Client: How does a binder grip a site that mixes acidic and basic side chains with hydrophobic patches and exposed backbone? My target is an archaeal Roadblock/LAMTOR2 domain-containing protein: MSFHRFEPVMEKRLIDDLLALEGVICASLISPDGFAIESSGAKNDLSSMVNLFDLRPQNSMLTTVGENGTLIGIKLDSNHVIAVRCQVSCNLGLIRIELKKVAKSMYSIL

The starting binder is a nanobody: DVQLQASGGGSVQAGGSLRLSCVASQNNVFSYAAGWYRQVPGSQRERVALIGEDRTLYAGSVEGRFTISRDNAKNSIYLQMNNLKPEDSAVYYCRAVYNNEYWGQGTQVTVSS

Computed backbone of the complex, before any changes:
Amino acid sequence: MSFHRFEPVMEKRLIDDLLALEGVICASLISPDGFAIESSGAKNDLSSMVNLFDLRPQNSMLTTVGENGTLIGIKLDSNHVIAVRCQVSCNLGLIRIELKKVAKSMYSIL
Amino acid sequence: DVQLQASGGGSVQAGGSLRLSCVASQNNVFSYAAGWYRQVPGSQRERVALIGEDRTLYAGSVEGRFTISRDNAKNSIYLQMNNLKPEDSAVYYCRAVYNNEYWGQGTQVTVSS
């Protein structure tokens, strides 16, 4: 009898992995109802990304630039949203790639 | 105007220990998230340890040997590094994520065989 390692990829670990990226100052998993399920980093209101996806329902990834940096979000088939806020000088290409990887992993958990 | 000052680096033989410190110039800078990163010349800077409000995360290569900690009264974070290996040699940078992202200037760790 072999033991499977029961350290499933957890929501908390995946969100912390996003925060660990240079330039990312907060990361959140947001329910379809707009509640943060898991958050990491600076206190921030990322739930507004749900409203942006409601306005653009055919988009699965959105980026918005503001005074307080850049918000990037990805909407899962479950209508959960994974979002980060990053500094203006961050590597957006790398952050988008990593966000997509986390989304794939999160999808297999949800 | 937030400044992070890293210190505690030095030379040590394999198997030895060092404790790194990082002091912030303002209160509450380490209250949300902070971490230690390291960089070897010619490579990308890599995550070593992250400390959040209620949890910690370590790179697999250092888990069990390194411990990140925080002392909010001293506006400081620490990295206790035990059982050091030559591959731990790098410049170590502290990071804070408060209202923005802040980085220390780095402290050199050199581990000889």

Consultant: It has to match charge, shape and hydrogen bonding together. All structures and outcomes here are computed, not measured. Numbering runs sequentially along each chain, and residues belong to the binder unless I assign them to the target.

Initially, Arg95 in CDR3 hydrogen-bonds to the backbone of target Leu19, Leu21 and Val24. Tyr32 in CDR1 rests against a target loop, CDR2 faces a helix, and framework Arg45 and Arg47 pair with target Glu22 and Asp17, respectively.

Client: Is the predicted effect of G52L/E53R on affinity positive, negative, or null?

Consultant: Positive, so this becomes the parent, the design that further swaps build on. Neither old residue had a steady contact. The pose shifts, Leu52 meets target Asp16, and Arg53 forms a salt bridge with that aspartate and a hydrogen bond to the backbone of target Ser39. A base plausibly suits this spot better than an acid, despite target Lys12 nearby, but the swaps share the credit.

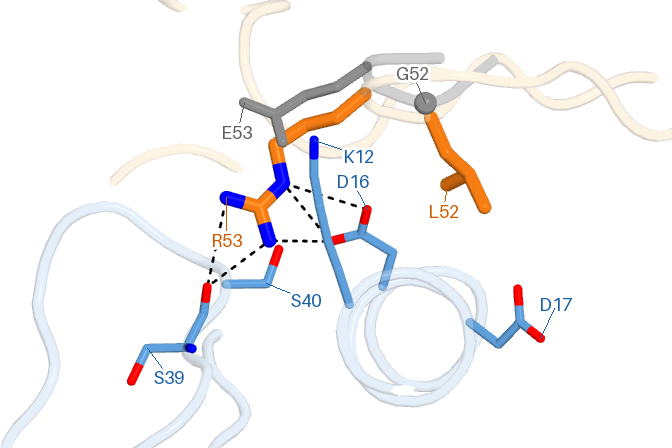
G52L/E53R near target Lys12, Asp16, Asp17, Ser39 and Ser40, with old side chains gray, new ones orange and target residues blue. Each close-up shows one of several predicted models, with close polar atoms joined by dashes; the text follows the consensus of the predictions, so the two can differ.

Client: True or false: with Y32H/R95M, predicted binding falls below the parent's.

Consultant: True, far below. Tyr32 lay against target Ser40, Gly41 and Ala42, while Arg95 bonded to the target backbone. The variant cannot be placed reliably. Methionine cannot donate arginine's side-chain hydrogen bonds, a likely cost, though histidine may also contribute.

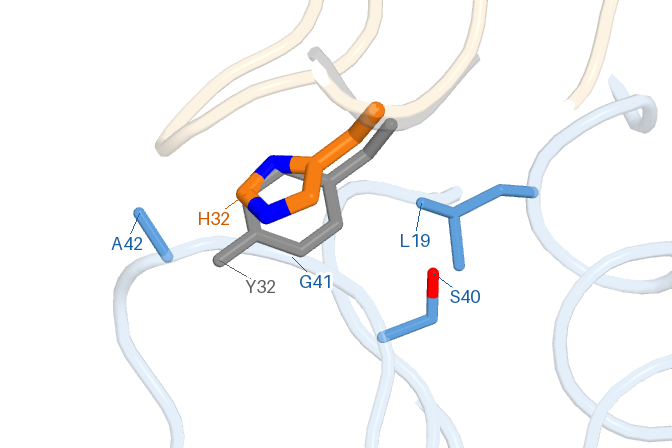
Y32H overlaid on the parent's pose, near target Leu19, Ser40, Gly41 and Ala42.

Client: Up, down, or flat: predicted binding after L52I/R95L/V97L?

Consultant: Down sharply. Leu52 touched target Asp16, and Val97 sat against target Leu19 and Ile25; their replacements' contacts are uncertain. Those two swaps are conservative, so I suspect the loss of Arg95's hydrogen bonds, although this trial doesn't isolate it.

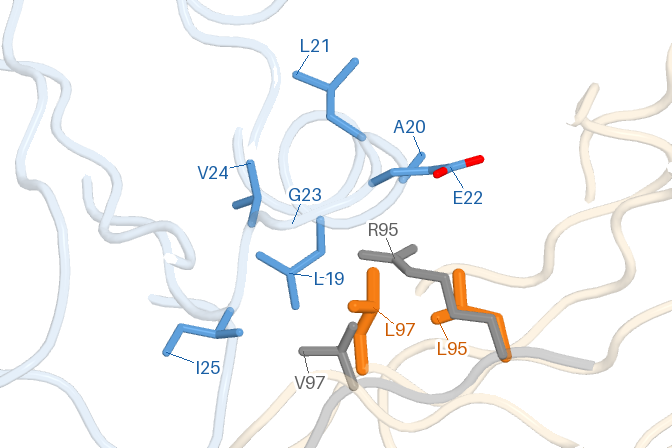
R95L/V97L overlaid on the parent's pose, along target Leu19 through Ile25.

Client: Would the predictions classify R55N/N100D as affinity-enhancing, affinity-reducing, or neutral?

Consultant: Affinity-enhancing, and it becomes the parent. Asn55 keeps Arg55's contact with target Arg13 without the like charge, but gives up a salt bridge to target Asp17. Asp100 hydrogen-bonds to target Gln87, as Asn100 did, while Leu52 settles against target Asp17 and Ala20. Less repulsion or better packing could help, but neither swap can be credited alone.

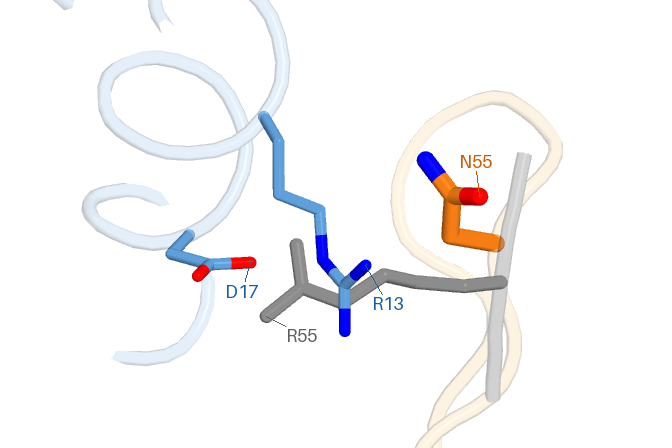
R55N beside target Arg13 and Asp17.

Client: Is Y98M/D100T expected to have a positive, negative, or null effect on affinity?

Consultant: Strongly negative. Tyr98 lay against target Ala42, their backbones hydrogen-bonded, whereas Met98 only grazes it. Thr100 retains the bond to target Gln87. Tyrosine may hold the loop in position for backbone pairing, though losing Asp100's charge could matter too.

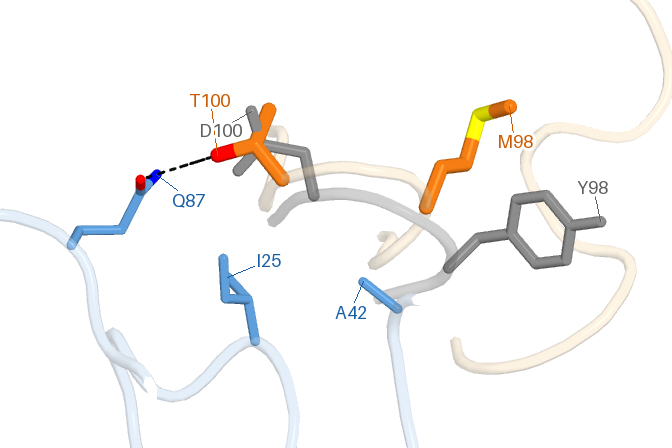
Y98M/D100T with target Ile25, Ala42 and Gln87.

Client: True or false: L50F/Y98F is predicted to bind less well than the parent.

Consultant: True, much less well. Phe50 keeps Leu50's contact with target Ala20 and adds target Leu19, but Phe98 loses the backbone bond to target Ala42. Either the missing hydroxyl or the added bulk at position 50 might unsettle the fit.

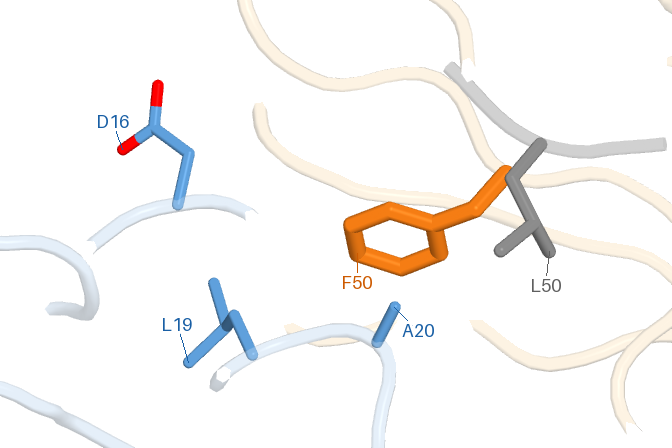
L50F near target Asp16, Leu19 and Ala20.

Client: Does modelled binding go up, go down, or stay flat after Y32W/V97E?

Consultant: Far down, with no dependable placement. Val97 covered target Leu19 and Ile25, hydrophobic neighbours that would poorly compensate glutamate for shedding water. Tryptophan may also be too large where Tyr32 met the target loop.

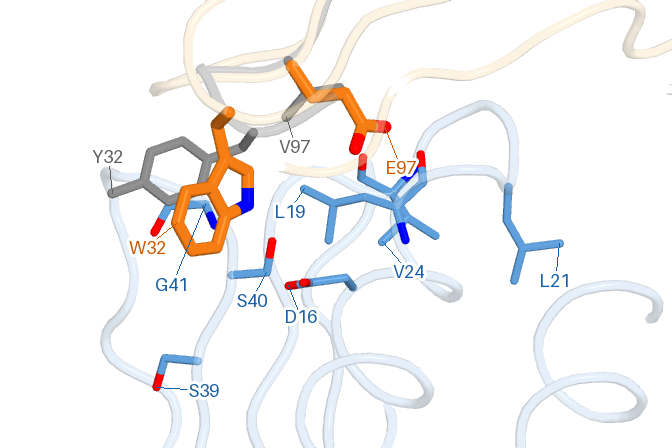
Y32W/V97E overlaid on the parent's pose, near target Leu19, Leu21, Val24, Ser40 and Gly41.

Client: Classify L57A/D100N: is it predicted to enhance affinity, reduce it, or be neutral?

Consultant: To reduce it greatly. Leu57 only brushed target Arg13 and Asp17, and Ala57 has no steady contact. Asn100 still bonds to target Gln87. Nearby, Leu52 loses target Asp17 and Asn55 loses target Arg13, but these modest changes don't fully explain so large a drop.

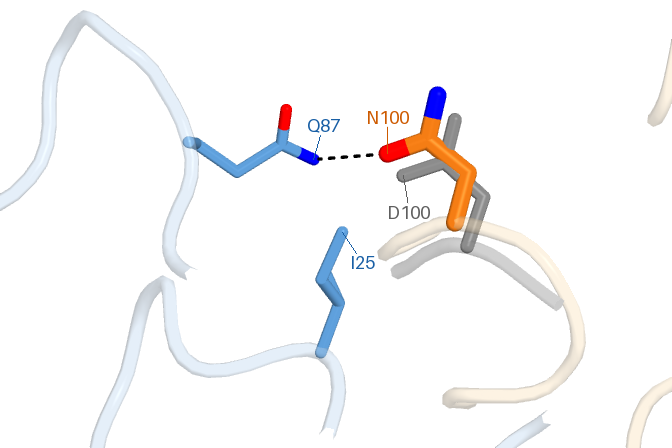
D100N beside target Ile25 and Gln87.

Client: Positive, negative, or null: the computed effect of Y32F/Y98R on affinity?

Consultant: Negative, by a wide margin. Both tyrosines touched target Ala42, and the variant has no trustworthy pose. Removing one hydroxyl and exchanging the other ring for a flexible cation may undermine the hold on that loop.

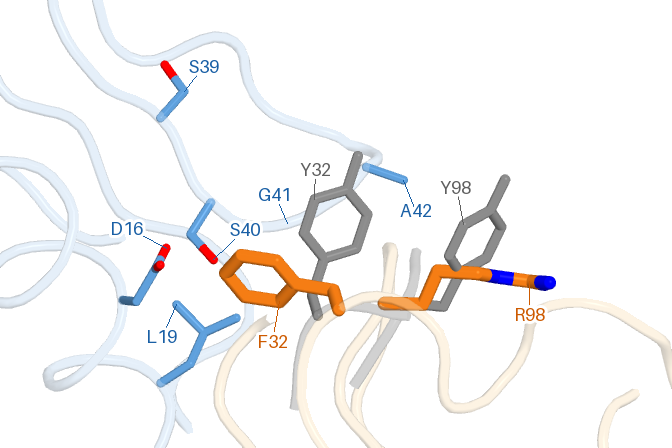
Y32F/Y98R overlaid on the parent's pose, near target Ser39 through Ala42.

Client: True or false: with L52N/N55R/D100N, the modelled binder no longer binds as well as the parent.

Consultant: True; it is predicted to bind far less well. Asn52 trades leucine's packing for hydrogen bonds to target Asp16 and Ser40. Position 55 leaves target Arg13 for a salt bridge with target Asp16, and Asn100 keeps its hydrogen bond. Ala33 and Leu50 lose target Leu19 and Ala20, respectively, so the new polar contacts may not repay the lost hydrophobic ones.

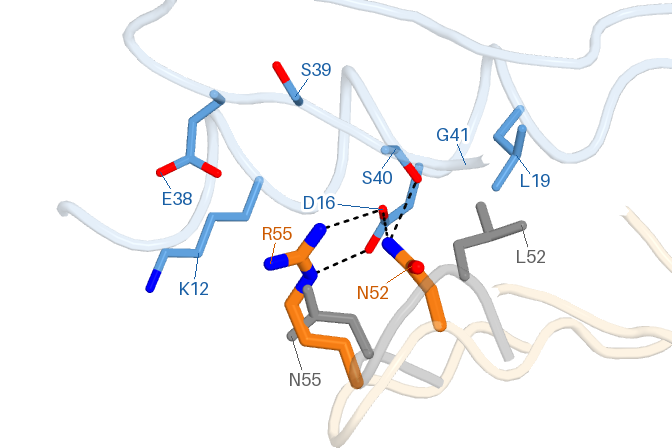
L52N/N55R in the new pose, near target Lys12, Asp16, Glu38 and Ser40.

Client: Up, down, or flat: expected binding after A33W/R53E/D100V?

Consultant: Steeply down, and the new contacts are unresolved. Each swap has a plausible cost. Tryptophan may crowd target Leu19 where Ala33 fitted, Glu53 would face target Asp16 with a like charge, and valine's side chain cannot hydrogen-bond to target Gln87.

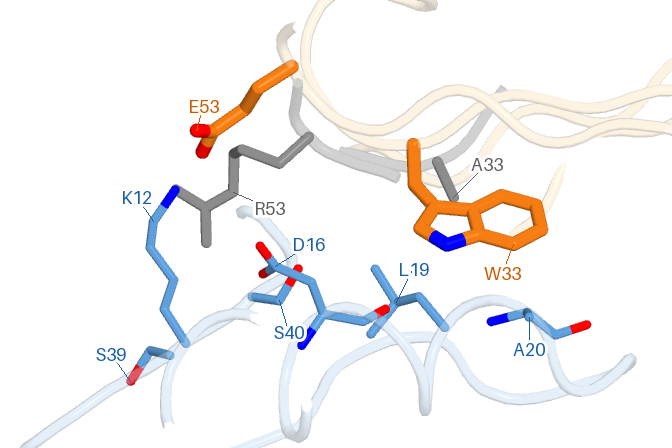
A33W/R53E overlaid on the parent's pose, near target Lys12, Asp16, Leu19 and Ser39.

Client: Is N55L/N99F modelled as affinity-enhancing, affinity-reducing, or neutral?

Consultant: Strongly affinity-reducing. Asn55 touched target Arg13, and Asn99 skimmed target Ala42 and Lys43. Greasy side chains may suit these charged edges poorly, but without a reliable pose that is conjecture.

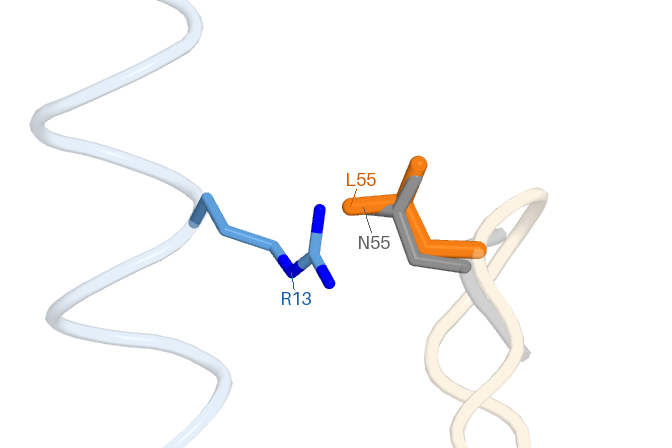
N55L overlaid on the parent's pose, beside target Arg13.

Client: Is the predicted affinity change from L57I/Y98R positive, negative, or null?

Consultant: Negative and large, with no convincing bound arrangement. Leu57 made only glancing contacts, whereas Tyr98 packed and paired backbones with target Ala42. That makes Y98R the likelier cause, though it isn't isolated.

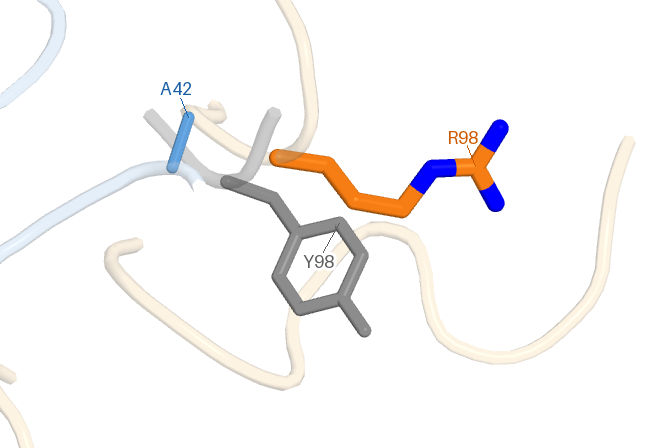
Y98R beside target Ala42.

Client: True or false: R53K/D100S leaves predicted binding weaker than the parent's.

Consultant: True, far weaker. Ser100 keeps the bond to target Gln87, but Lys53 holds none of Arg53's contacts, and Leu52 loses its packing on the helix. Charge alone seems insufficient: arginine's broad guanidinium group may be what reaches both target Asp16 and the target Ser39 backbone.

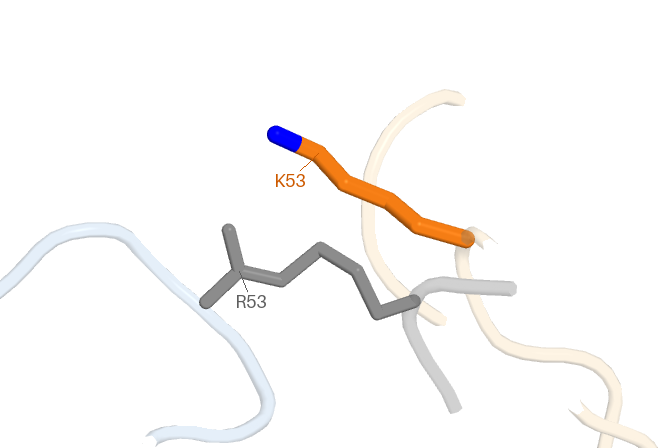
R53K, with the old binder laid onto the new pose.

Client: After Y32L/L52G/R53K, is computed binding up, down, or flat?

Consultant: Down heavily, and the binder's position is uncertain. The swaps remove the ring against the target loop, the leucine against the helix and the arginine paired with target Asp16. Any of these losses could be responsible.

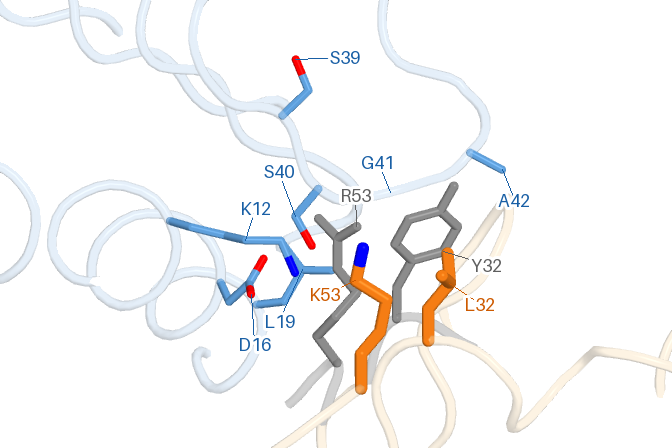
Y32L/R53K overlaid on the parent's pose, near target Lys12, Asp16 and Ser39 through Ala42.

Client: How do the predictions classify N55R/L57R/N99D: affinity-enhancing, affinity-reducing, or neutral?

Consultant: Affinity-enhancing, and the swaps are kept. Arg55 and Arg57 both form salt bridges with target Asp17, which Leu57 only brushed. Arg55 keeps Asn55's contact with target Arg13 and bonds to its backbone despite the like charge. Asp99, like Asn99, only skims target Ala42 and Lys43. Since replacing Arg55 was part of an earlier gain, its value probably depends on its neighbours.

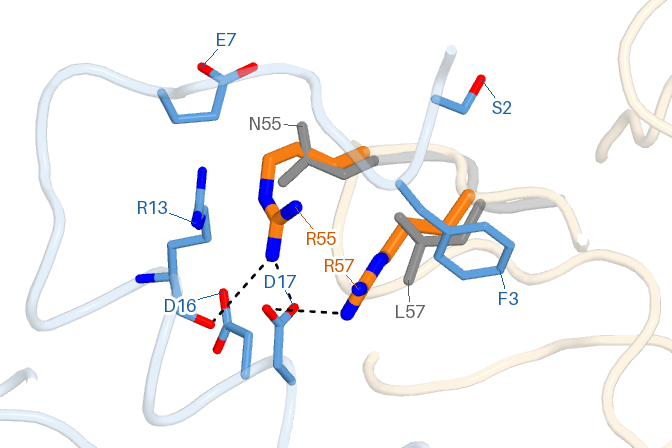
N55R/L57R near target Arg13, Asp16 and Asp17.

Client: Which design is best overall?

Consultant: That last one, predicted to bind far better than the start. It carries G52L/E53R/L57R/N99D/N100D, with the original Arg55 restored: DVQLQASGGGSVQAGGSLRLSCVASQNNVFSYAAGWYRQVPGSQRERVALILRDRTRYAGSVEGRFTISRDNAKNSIYLQMNNLKPEDSAVYYCRAVYDDEYWGQGTQVTVSS

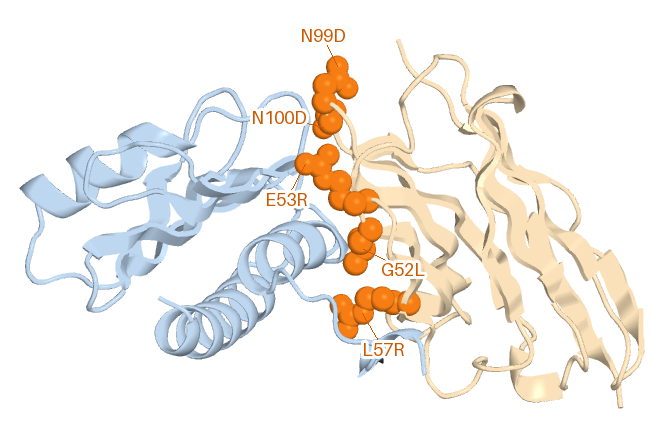
The final complex, with the target pale blue, the binder pale orange and side chains that differ from the start as orange spheres.

Client: So what does this target want from a binder?

Consultant: The predictions favor arginines facing the helix's acids: Arg53 at target Asp16, and Arg55 and Arg57 at target Asp17. Beside them, they favor small or aliphatic side chains, with Ala33, Leu50, Leu52 and Val97 covering the patch formed by target Leu19, Ala20 and Ile25.

The target's exposed backbone takes hydrogen bonds from residues including Tyr37, Arg95 and Tyr98. Tyrosines at 32 and 98 flank target Ala42, Arg45 and Trp103 engage target Glu22, and Asp100 bonds to target Gln87. Other polar residues at 100 keep that bond, so it doesn't explain any preference for aspartate.

The predictions argue against replacing Arg53, Arg95, Tyr32 or Tyr98, adding bulk at 33 or 50, or putting an acid at 53 or 97. Because every trial combined swaps, these preferences for individual positions remain inferences.